The target is the sulfurtransferase complex subunit TusB from Oceanospirillales.

Target sequence: MTLHIIKSGQASAIQQIERIYQDDDQVLLIEDGCYLYTLAKKSFDKVAALSDHMKMRGLVAKADALGVEMLSFKEWALLTRSHPQSTTW

Starting binder sequence: MSIEEIRDFVLELMENEVTDKKDLEKLKKFAKFVEEEYKKSGGNSAIEEFTLYIIRILIDRIEAAN

Co-folded model of the target and the binder:
Amino acid sequence: MTLHIIKSGQASAIQQIERIYQDDDQVLLIEDGCYLYTLAKKSFDKVAALSDHMKMRGLVAKADALGVEMLSFKEWALLTRSHPQSTTW
Amino acid sequence: MSIEEIRDFVLELMENEVTDKKDLEKLKKFAKFVEEEYKKSGGNSAIEEFTLYIIRILIDRIEAAN
């Protein structure tokens, strides 16, 4: 089970993750990767975003409406237990 | 200290919004240690990546405030 972190706003990250994404994997949007929330939710079942980064970009309401989960830094730390391997894009 | 103990320490500093330089040199030592462990793990360890991310935020925040 892998944690796929998207840190850049480059949509090519979605396509690259699609090639390796497996059941029970998690996508996490941070920094400018937060802007990809619509594309990520269309492609993957489990999509979360760092709440503070979504707030700074004014995206919380729109992403929540699409079912994107908002995580604290502490909740990100908890994800590292269930998803001990990560990739960053 | 273990990676888990370092993680918990830096999370506490993060949540308490620490900006004084009391722990700055310790944080720099932790960053170096965790970065070396991350390289040994092949750059795919989620706990090491998270911990290093938090350490960088803290160091940047402390240096900007002092």

Every structure and binding effect described here is a computational prediction, not a measurement.

## Variant 1: Met14 and Asn44

The variant with Met14 to Pro and Asn44 to Lys is built from the starting binder, the first parent sequence. Toward TusB, it is predicted to be much the weaker binder.

Met14, in the binder's helix 1, rests against target Phe73. Proline makes no lasting contact there, and binder Leu11 also comes away from that ring. In the loop, Lys44 keeps the backbone hydrogen bond that Asn44 makes to target Ser86. Proline is the likelier cause, since it lacks the amide hydrogen a helix needs, but the replacements are not tested separately.

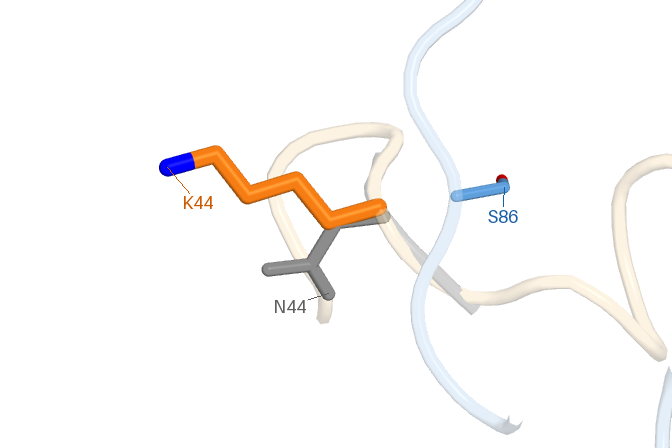
Asn44 to Lys beside target Ser86, with the old side chain in gray, the new one in orange and the target residue in blue. Here and below, any dashes link polar atoms that lie close in one sampled model; the text goes by what most predictions agree on, which may be fewer bonds.

## Variant 2: Leu11 and Asn44

Modelling Leu11 to Ala together with Asn44 to Lys predicts better binding to the target.

Leu11 leans on target Phe73, whereas alanine only brushes target Lys74 and Ala77. Lys44 again keeps the backbone bond. Elsewhere in helix 1, Arg7 gains contact with target Ala77 and a hydrogen bond to Thr80, and binder Glu12 forms a salt bridge with target Lys74. In exchange, binder Tyr53 and Ile57 leave Phe73, and binder Glu49 loses its hydrogen bond to target Ser86.

The smaller side chain may let helix 1 settle where its polar residues reach the target, though this variant alone cannot assign credit. Both replacements are carried into the new parent sequence.

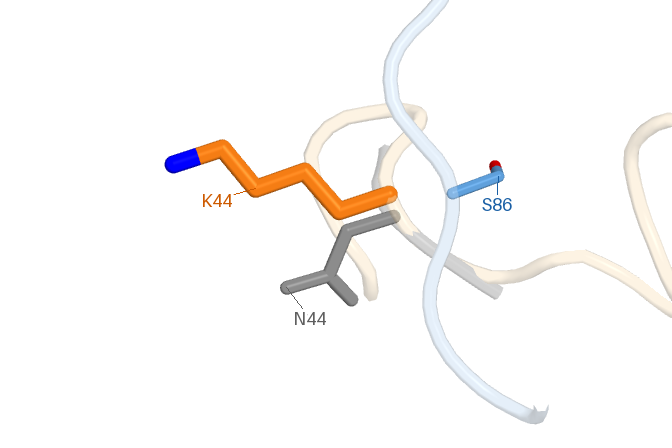
Asn44 to Lys, shown with target Ser86.

## Variant 3: Phe33 and Lys40

For Phe33 to Lys with Lys40 to Glu, the predicted effect on binding is strongly unfavorable.

Both positions lie in helix 2, and neither has a persistent target contact before or after. Binder Ile47 gains contact with target Thr80, which does not explain the loss. One possibility is that Phe33 supports the binder's own core, where a charged lysine would fit poorly.

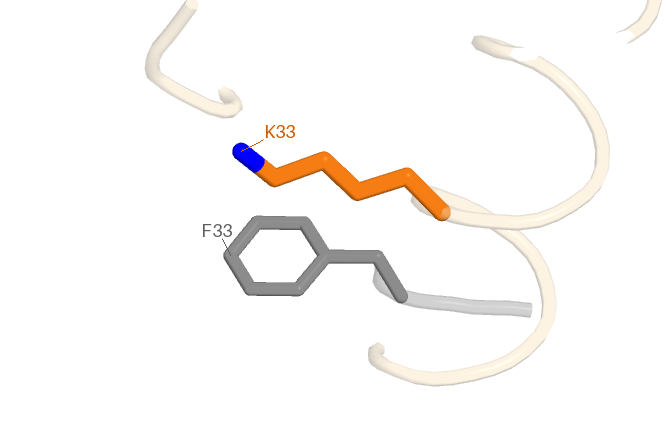
Phe33 to Lys, with no target residue near enough to be drawn.

## Variant 4: Met14 and Ile57

Computationally, the binder carrying Met14 to Val and Ile57 to Leu binds comparably to the parent sequence.

Valine preserves methionine's contact with target Phe73. In helix 3, Leu57 reaches the same ring, which Ile57 in the parent sequence does not. The added hydrophobic contact brings no evident net benefit, and neither replacement is kept.

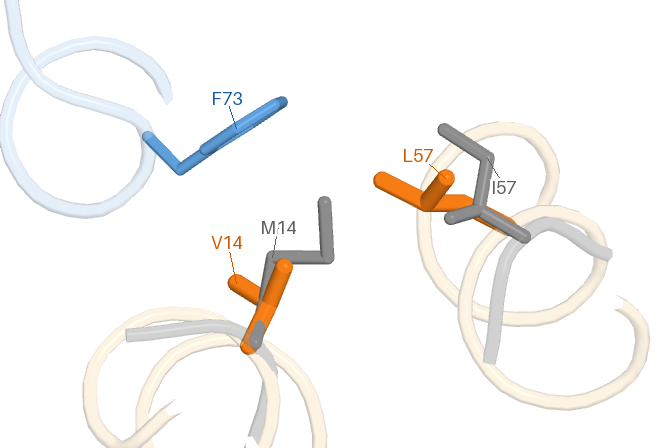
Met14 to Val and Ile57 to Leu around target Phe73.

## Variant 5: Met14 and Asp60

The variant with Met14 to Val and Asp60 to Ser is built from the same parent sequence. Its predicted binding is neither stronger nor weaker.

Val14 again sits against target Phe73, while position 60 in helix 3 makes no lasting target contact as either residue. Together with variant 4, this suggests that a smaller hydrophobic side chain can serve at position 14. The parent sequence stays as it is.

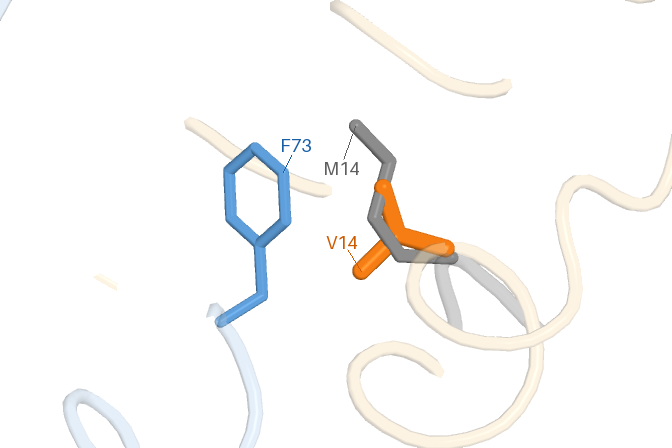
Met14 to Val next to target Phe73.

## Variant 6: Arg7 and Glu15

Modelling Arg7 to Lys with Glu15 to Leu suggests far poorer binding to the target.

Binder Arg7 lies against target Ala77 and hydrogen-bonds to Thr80, despite the like charge of target Arg81 nearby. Lysine loses those contacts while remaining close to that charge. Further along helix 1, Glu15 lies against target Lys74, which leucine only grazes. The salt bridge from binder Glu12 also disappears, although binder Ile57 regains target Phe73. The loss of helix 1's polar contacts plausibly explains the result, but either replacement could be responsible.

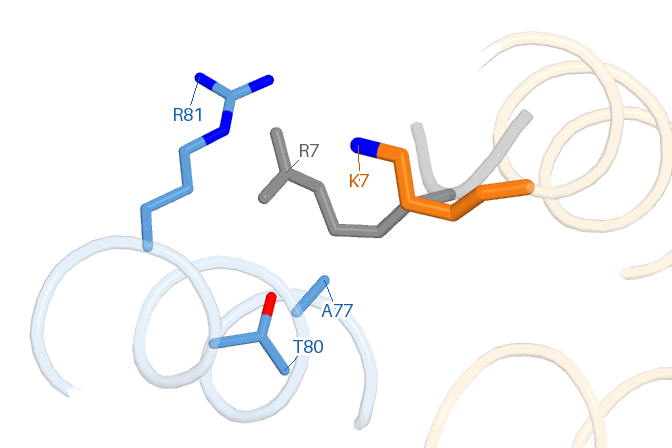
Arg7 to Lys with target Ala77, Thr80 and Arg81.

## Variant 7: Arg7 and Lys44

For Arg7 to Met with Lys44 to Gly, the computed effect on binding is very unfavorable.

Methionine keeps the contact with target Ala77 and removes the charge near Arg81, but gives up the hydrogen bond to Thr80. Gly44 retains the backbone bond to target Ser86. The missing hydrogen bond may matter more than the relieved repulsion, or glycine may make the loop too flexible.

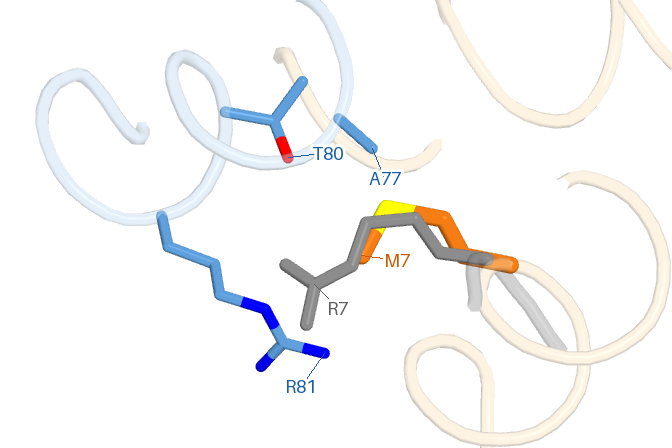
Arg7 to Met with target Ala77, Thr80 and Arg81.

## Variant 8: Met14 and Glu15

Computationally, the binder carrying Met14 to Asn and Glu15 to Tyr binds far less favorably than the parent sequence.

In the parent sequence, these helix 1 neighbors cover target Phe73 and Lys74 respectively. The variant cannot be placed reliably on TusB, so its contacts are unknown. On chemical grounds, polar asparagine may be a poor partner for the aromatic ring, and tyrosine puts bulk in place of a negative charge beside the lysine.

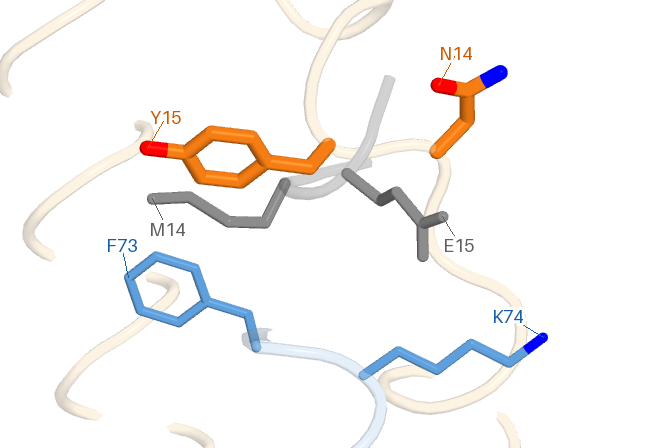
Met14 to Asn and Glu15 to Tyr with target Phe73 and Lys74.

## Variant 9: Glu12 and Glu49

The variant with Glu12 to Ile and Glu49 to Arg is made from the parent sequence. It is expected to be a far weaker binder of TusB.

Isoleucine cannot form the salt bridge to target Lys74, and binder Glu15 loses its contact with that lysine too. In helix 3, Glu49 only skims target Ile5, Lys7, Ser86 and Thr88. Arginine there gains a hydrogen bond to Thr88 but brings a positive charge close to target Lys7. Both replacements worsen the charge match, so both may contribute.

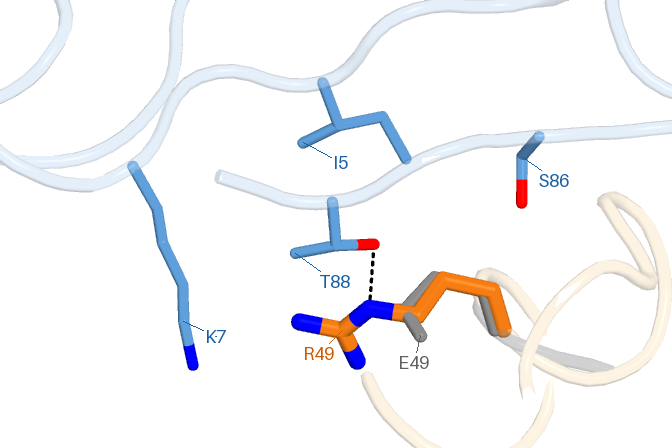
Glu49 to Arg with target Ile5, Lys7, Ser86 and Thr88.

## Variant 10: Ala46

Modelling Ala46 to Tyr predicts much poorer binding to the target.

Ala46, in helix 3, nestles against target Thr80 and Pro84, and its backbone hydrogen-bonds to that of Pro84. With tyrosine, no trustworthy bound arrangement emerges. The close backbone approach probably leaves too little room for a large side chain.

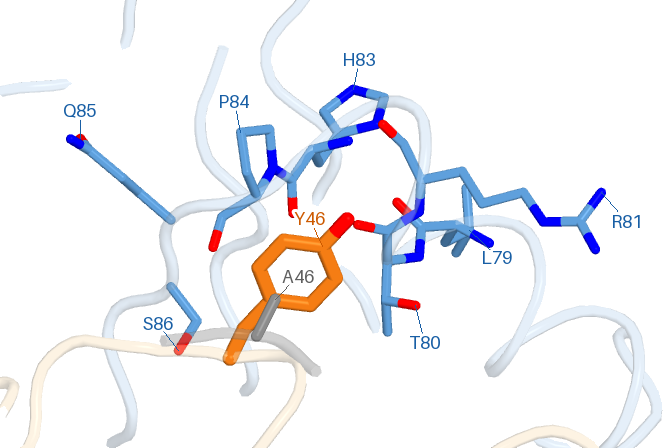
Ala46 to Tyr, overlaid on the parent sequence's pose, among target residues including Thr80, His83, Pro84 and Ser86.

## Variant 11: Glu12

For Glu12 to Gln, the predicted effect is unfavorable for binding.

Glutamine has nearly the shape of glutamate but no charge, and the salt bridge with target Lys74 fades to a glancing contact. Binder Glu49 gains contact with target Ile5 without making up the difference. Because this replacement comes alone, it is good evidence that the negative charge at position 12 matters.

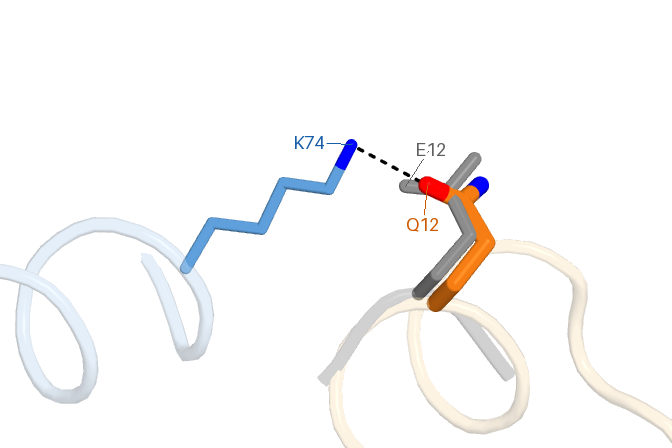
Glu12 to Gln beside target Lys74.

## Variant 12: Ala11 and Glu12

Computationally, the binder carrying Ala11 to Tyr and Glu12 to Asp binds much less well than the parent sequence.

Tyr11 presses against target Phe73 and Lys74, while Asp12, still negative but shorter, loses the salt bridge. Binder Tyr53 gains target His53 and Phe73, and binder Ile57 also reaches Phe73. Meanwhile binder Arg7 leaves target Ala77 and Thr80, and binder Glu15 leaves Lys74.

This largely reverses the exchange seen in variant 2. Bulk at position 11 may displace helix 1, or aspartate may lack the necessary reach, and the two effects cannot be separated here.

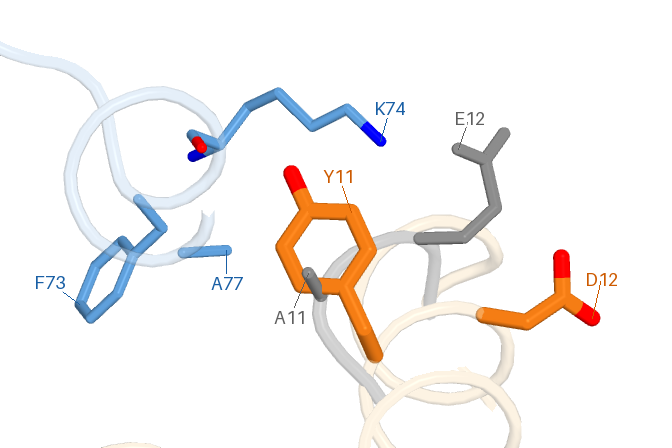
Ala11 to Tyr and Glu12 to Asp with target Phe73, Lys74 and Ala77.

## Variant 13: Glu49

The Glu49 to Asn variant is built from the parent sequence. Toward the target, it is predicted to bind about equally well.

Asparagine turns glutamate's marginal contacts into hydrogen bonds with target Ser86 and Thr88, and binder Ala46 gains contact with target Gln85. Such bonds may do little more than replace those the same groups make with water. The replacement is not carried forward.

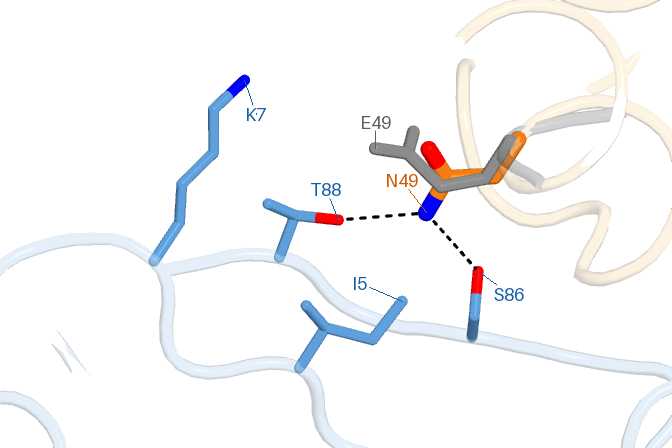
Glu49 to Asn with target Ile5, Lys7, Ser86 and Thr88.

## Variant 14: Ala46

Modelling Ala46 to Glu suggests far weaker binding to the target.

Alanine fits closely against target Thr80 and Pro84, whereas the glutamate variant has no dependable placement on TusB. Since tyrosine fares similarly despite its different chemistry, size is the likely shared problem. Burying a charge could add a further cost.

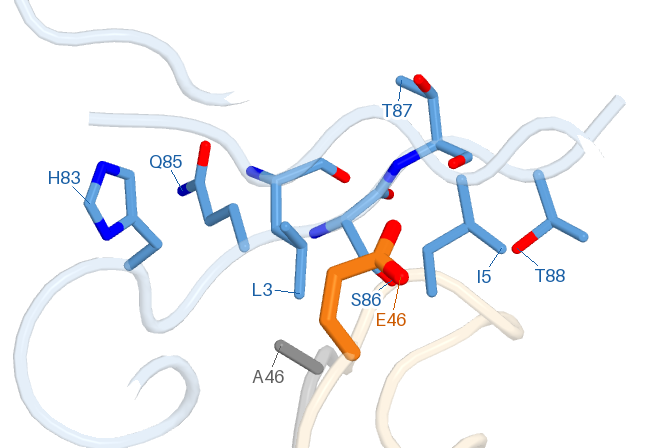
Ala46 to Glu, overlaid on the parent sequence's pose, among target residues including Leu3, Ile5, His83, Gln85 and Ser86.

## Variant 15: Ala11 and Ile54

For Ala11 to Leu with Ile54 to Val, the computed effect on binding is neutral.

The restored leucine returns to target Phe73, and Val54 in helix 3 touches that ring as isoleucine does. Binder Glu49 regains its hydrogen bond to target Ser86, and binder Tyr53 meets target His53 and Phe73. However, binder Arg7 loses target Ala77 and Thr80, and the salt bridge from binder Glu12 to target Lys74 breaks. As in variant 12, a larger residue at position 11 coincides with the loss of these helix 1 contacts. The parent sequence is unchanged.

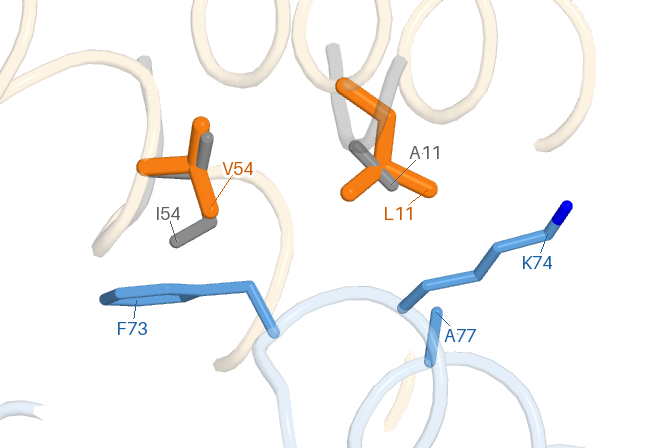
Ala11 to Leu and Ile54 to Val with target Phe73, Lys74 and Ala77.

## Variant 16: Ile54

Computationally, the binder carrying only Ile54 to Val binds more favorably than the parent sequence.

Valine, one carbon smaller, keeps the contact with target Phe73, and neighboring binder Tyr53 now reaches the ring as well, with no helix 1 contact lost. The trimmed side chain may let helix 3 fit more closely around Phe73. This variant differs from variant 15 only at position 11, so the comparison also favors alanine over leucine there. Val54 is kept.

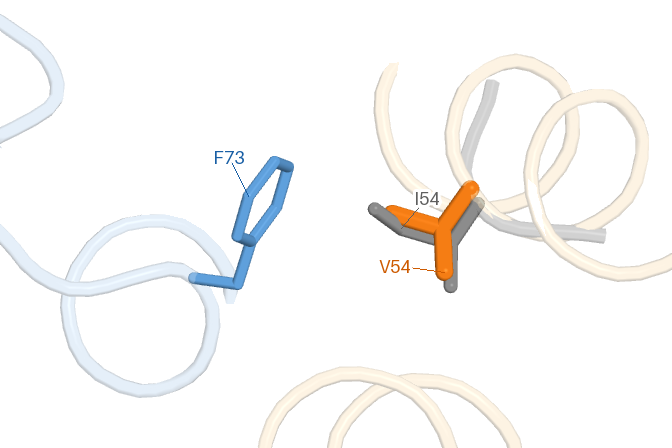
Ile54 to Val beside target Phe73.

## The resulting binder

Variant 16 is the best design overall, carrying Leu11 to Ala, Asn44 to Lys and Ile54 to Val. It is predicted to bind better than the starting binder, and its interface is modelled with confidence.

Final binder sequence: MSIEEIRDFVAELMENEVTDKKDLEKLKKFAKFVEEEYKKSGGKSAIEEFTLYVIRILIDRIEAAN

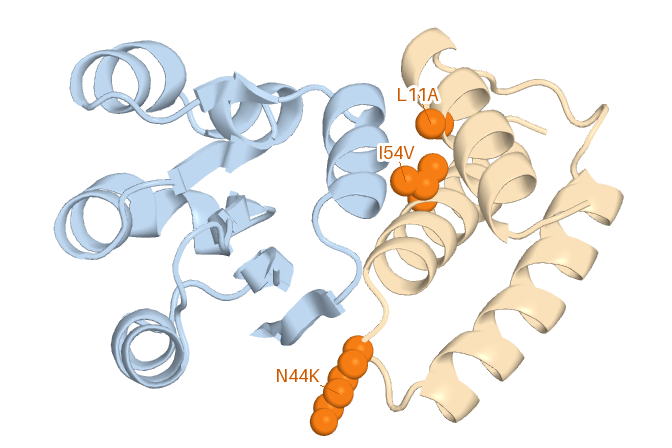
The whole final complex, with TusB in pale blue, the binder in pale orange and the side chains that differ from the start as orange spheres.

## What TusB wants from a binder

The predictions favor a close hydrophobic fit around target Phe73, supplied by binder Met14, Phe50, Tyr53 and Val54. Phe50 also covers target Trp76, Ala77 and Thr80, while Tyr53 meets target Ile30 and Trp76 and hydrogen-bonds to Glu31. Neither aromatic residue is ever replaced, so their importance is inferred from contacts alone. Valine is preferred to isoleucine at position 54 and appears tolerated at 14.

Along helix 1, the predictions favor a small Ala11 among long, charged side chains. Binder Glu12 forms a salt bridge with target Lys74, and binder Asp8 with target Arg81. Binder Arg7 hydrogen-bonds to target Thr80, and binder Glu15 to the backbone of target Phe73 and Lys74. Of these charged residues, only Glu12 is tested alone.

Backbone hydrogen bonds from binder positions 44 and 46 to target Ser86 and Pro84 complete the interface. The bond at 44 persists with every side chain tried, whereas position 46 appears to need a small residue such as alanine.

The predictions argue against tyrosine or glutamate at 46 and against removing the charge at 12. With less certainty, because the replacements come in pairs, they disfavor proline or asparagine at 14, a positive charge at 49, and replacing Arg7, Glu15 or Phe33. Extra contacts with Phe73 bring no predicted gain when helix 1 loses its polar contacts in exchange.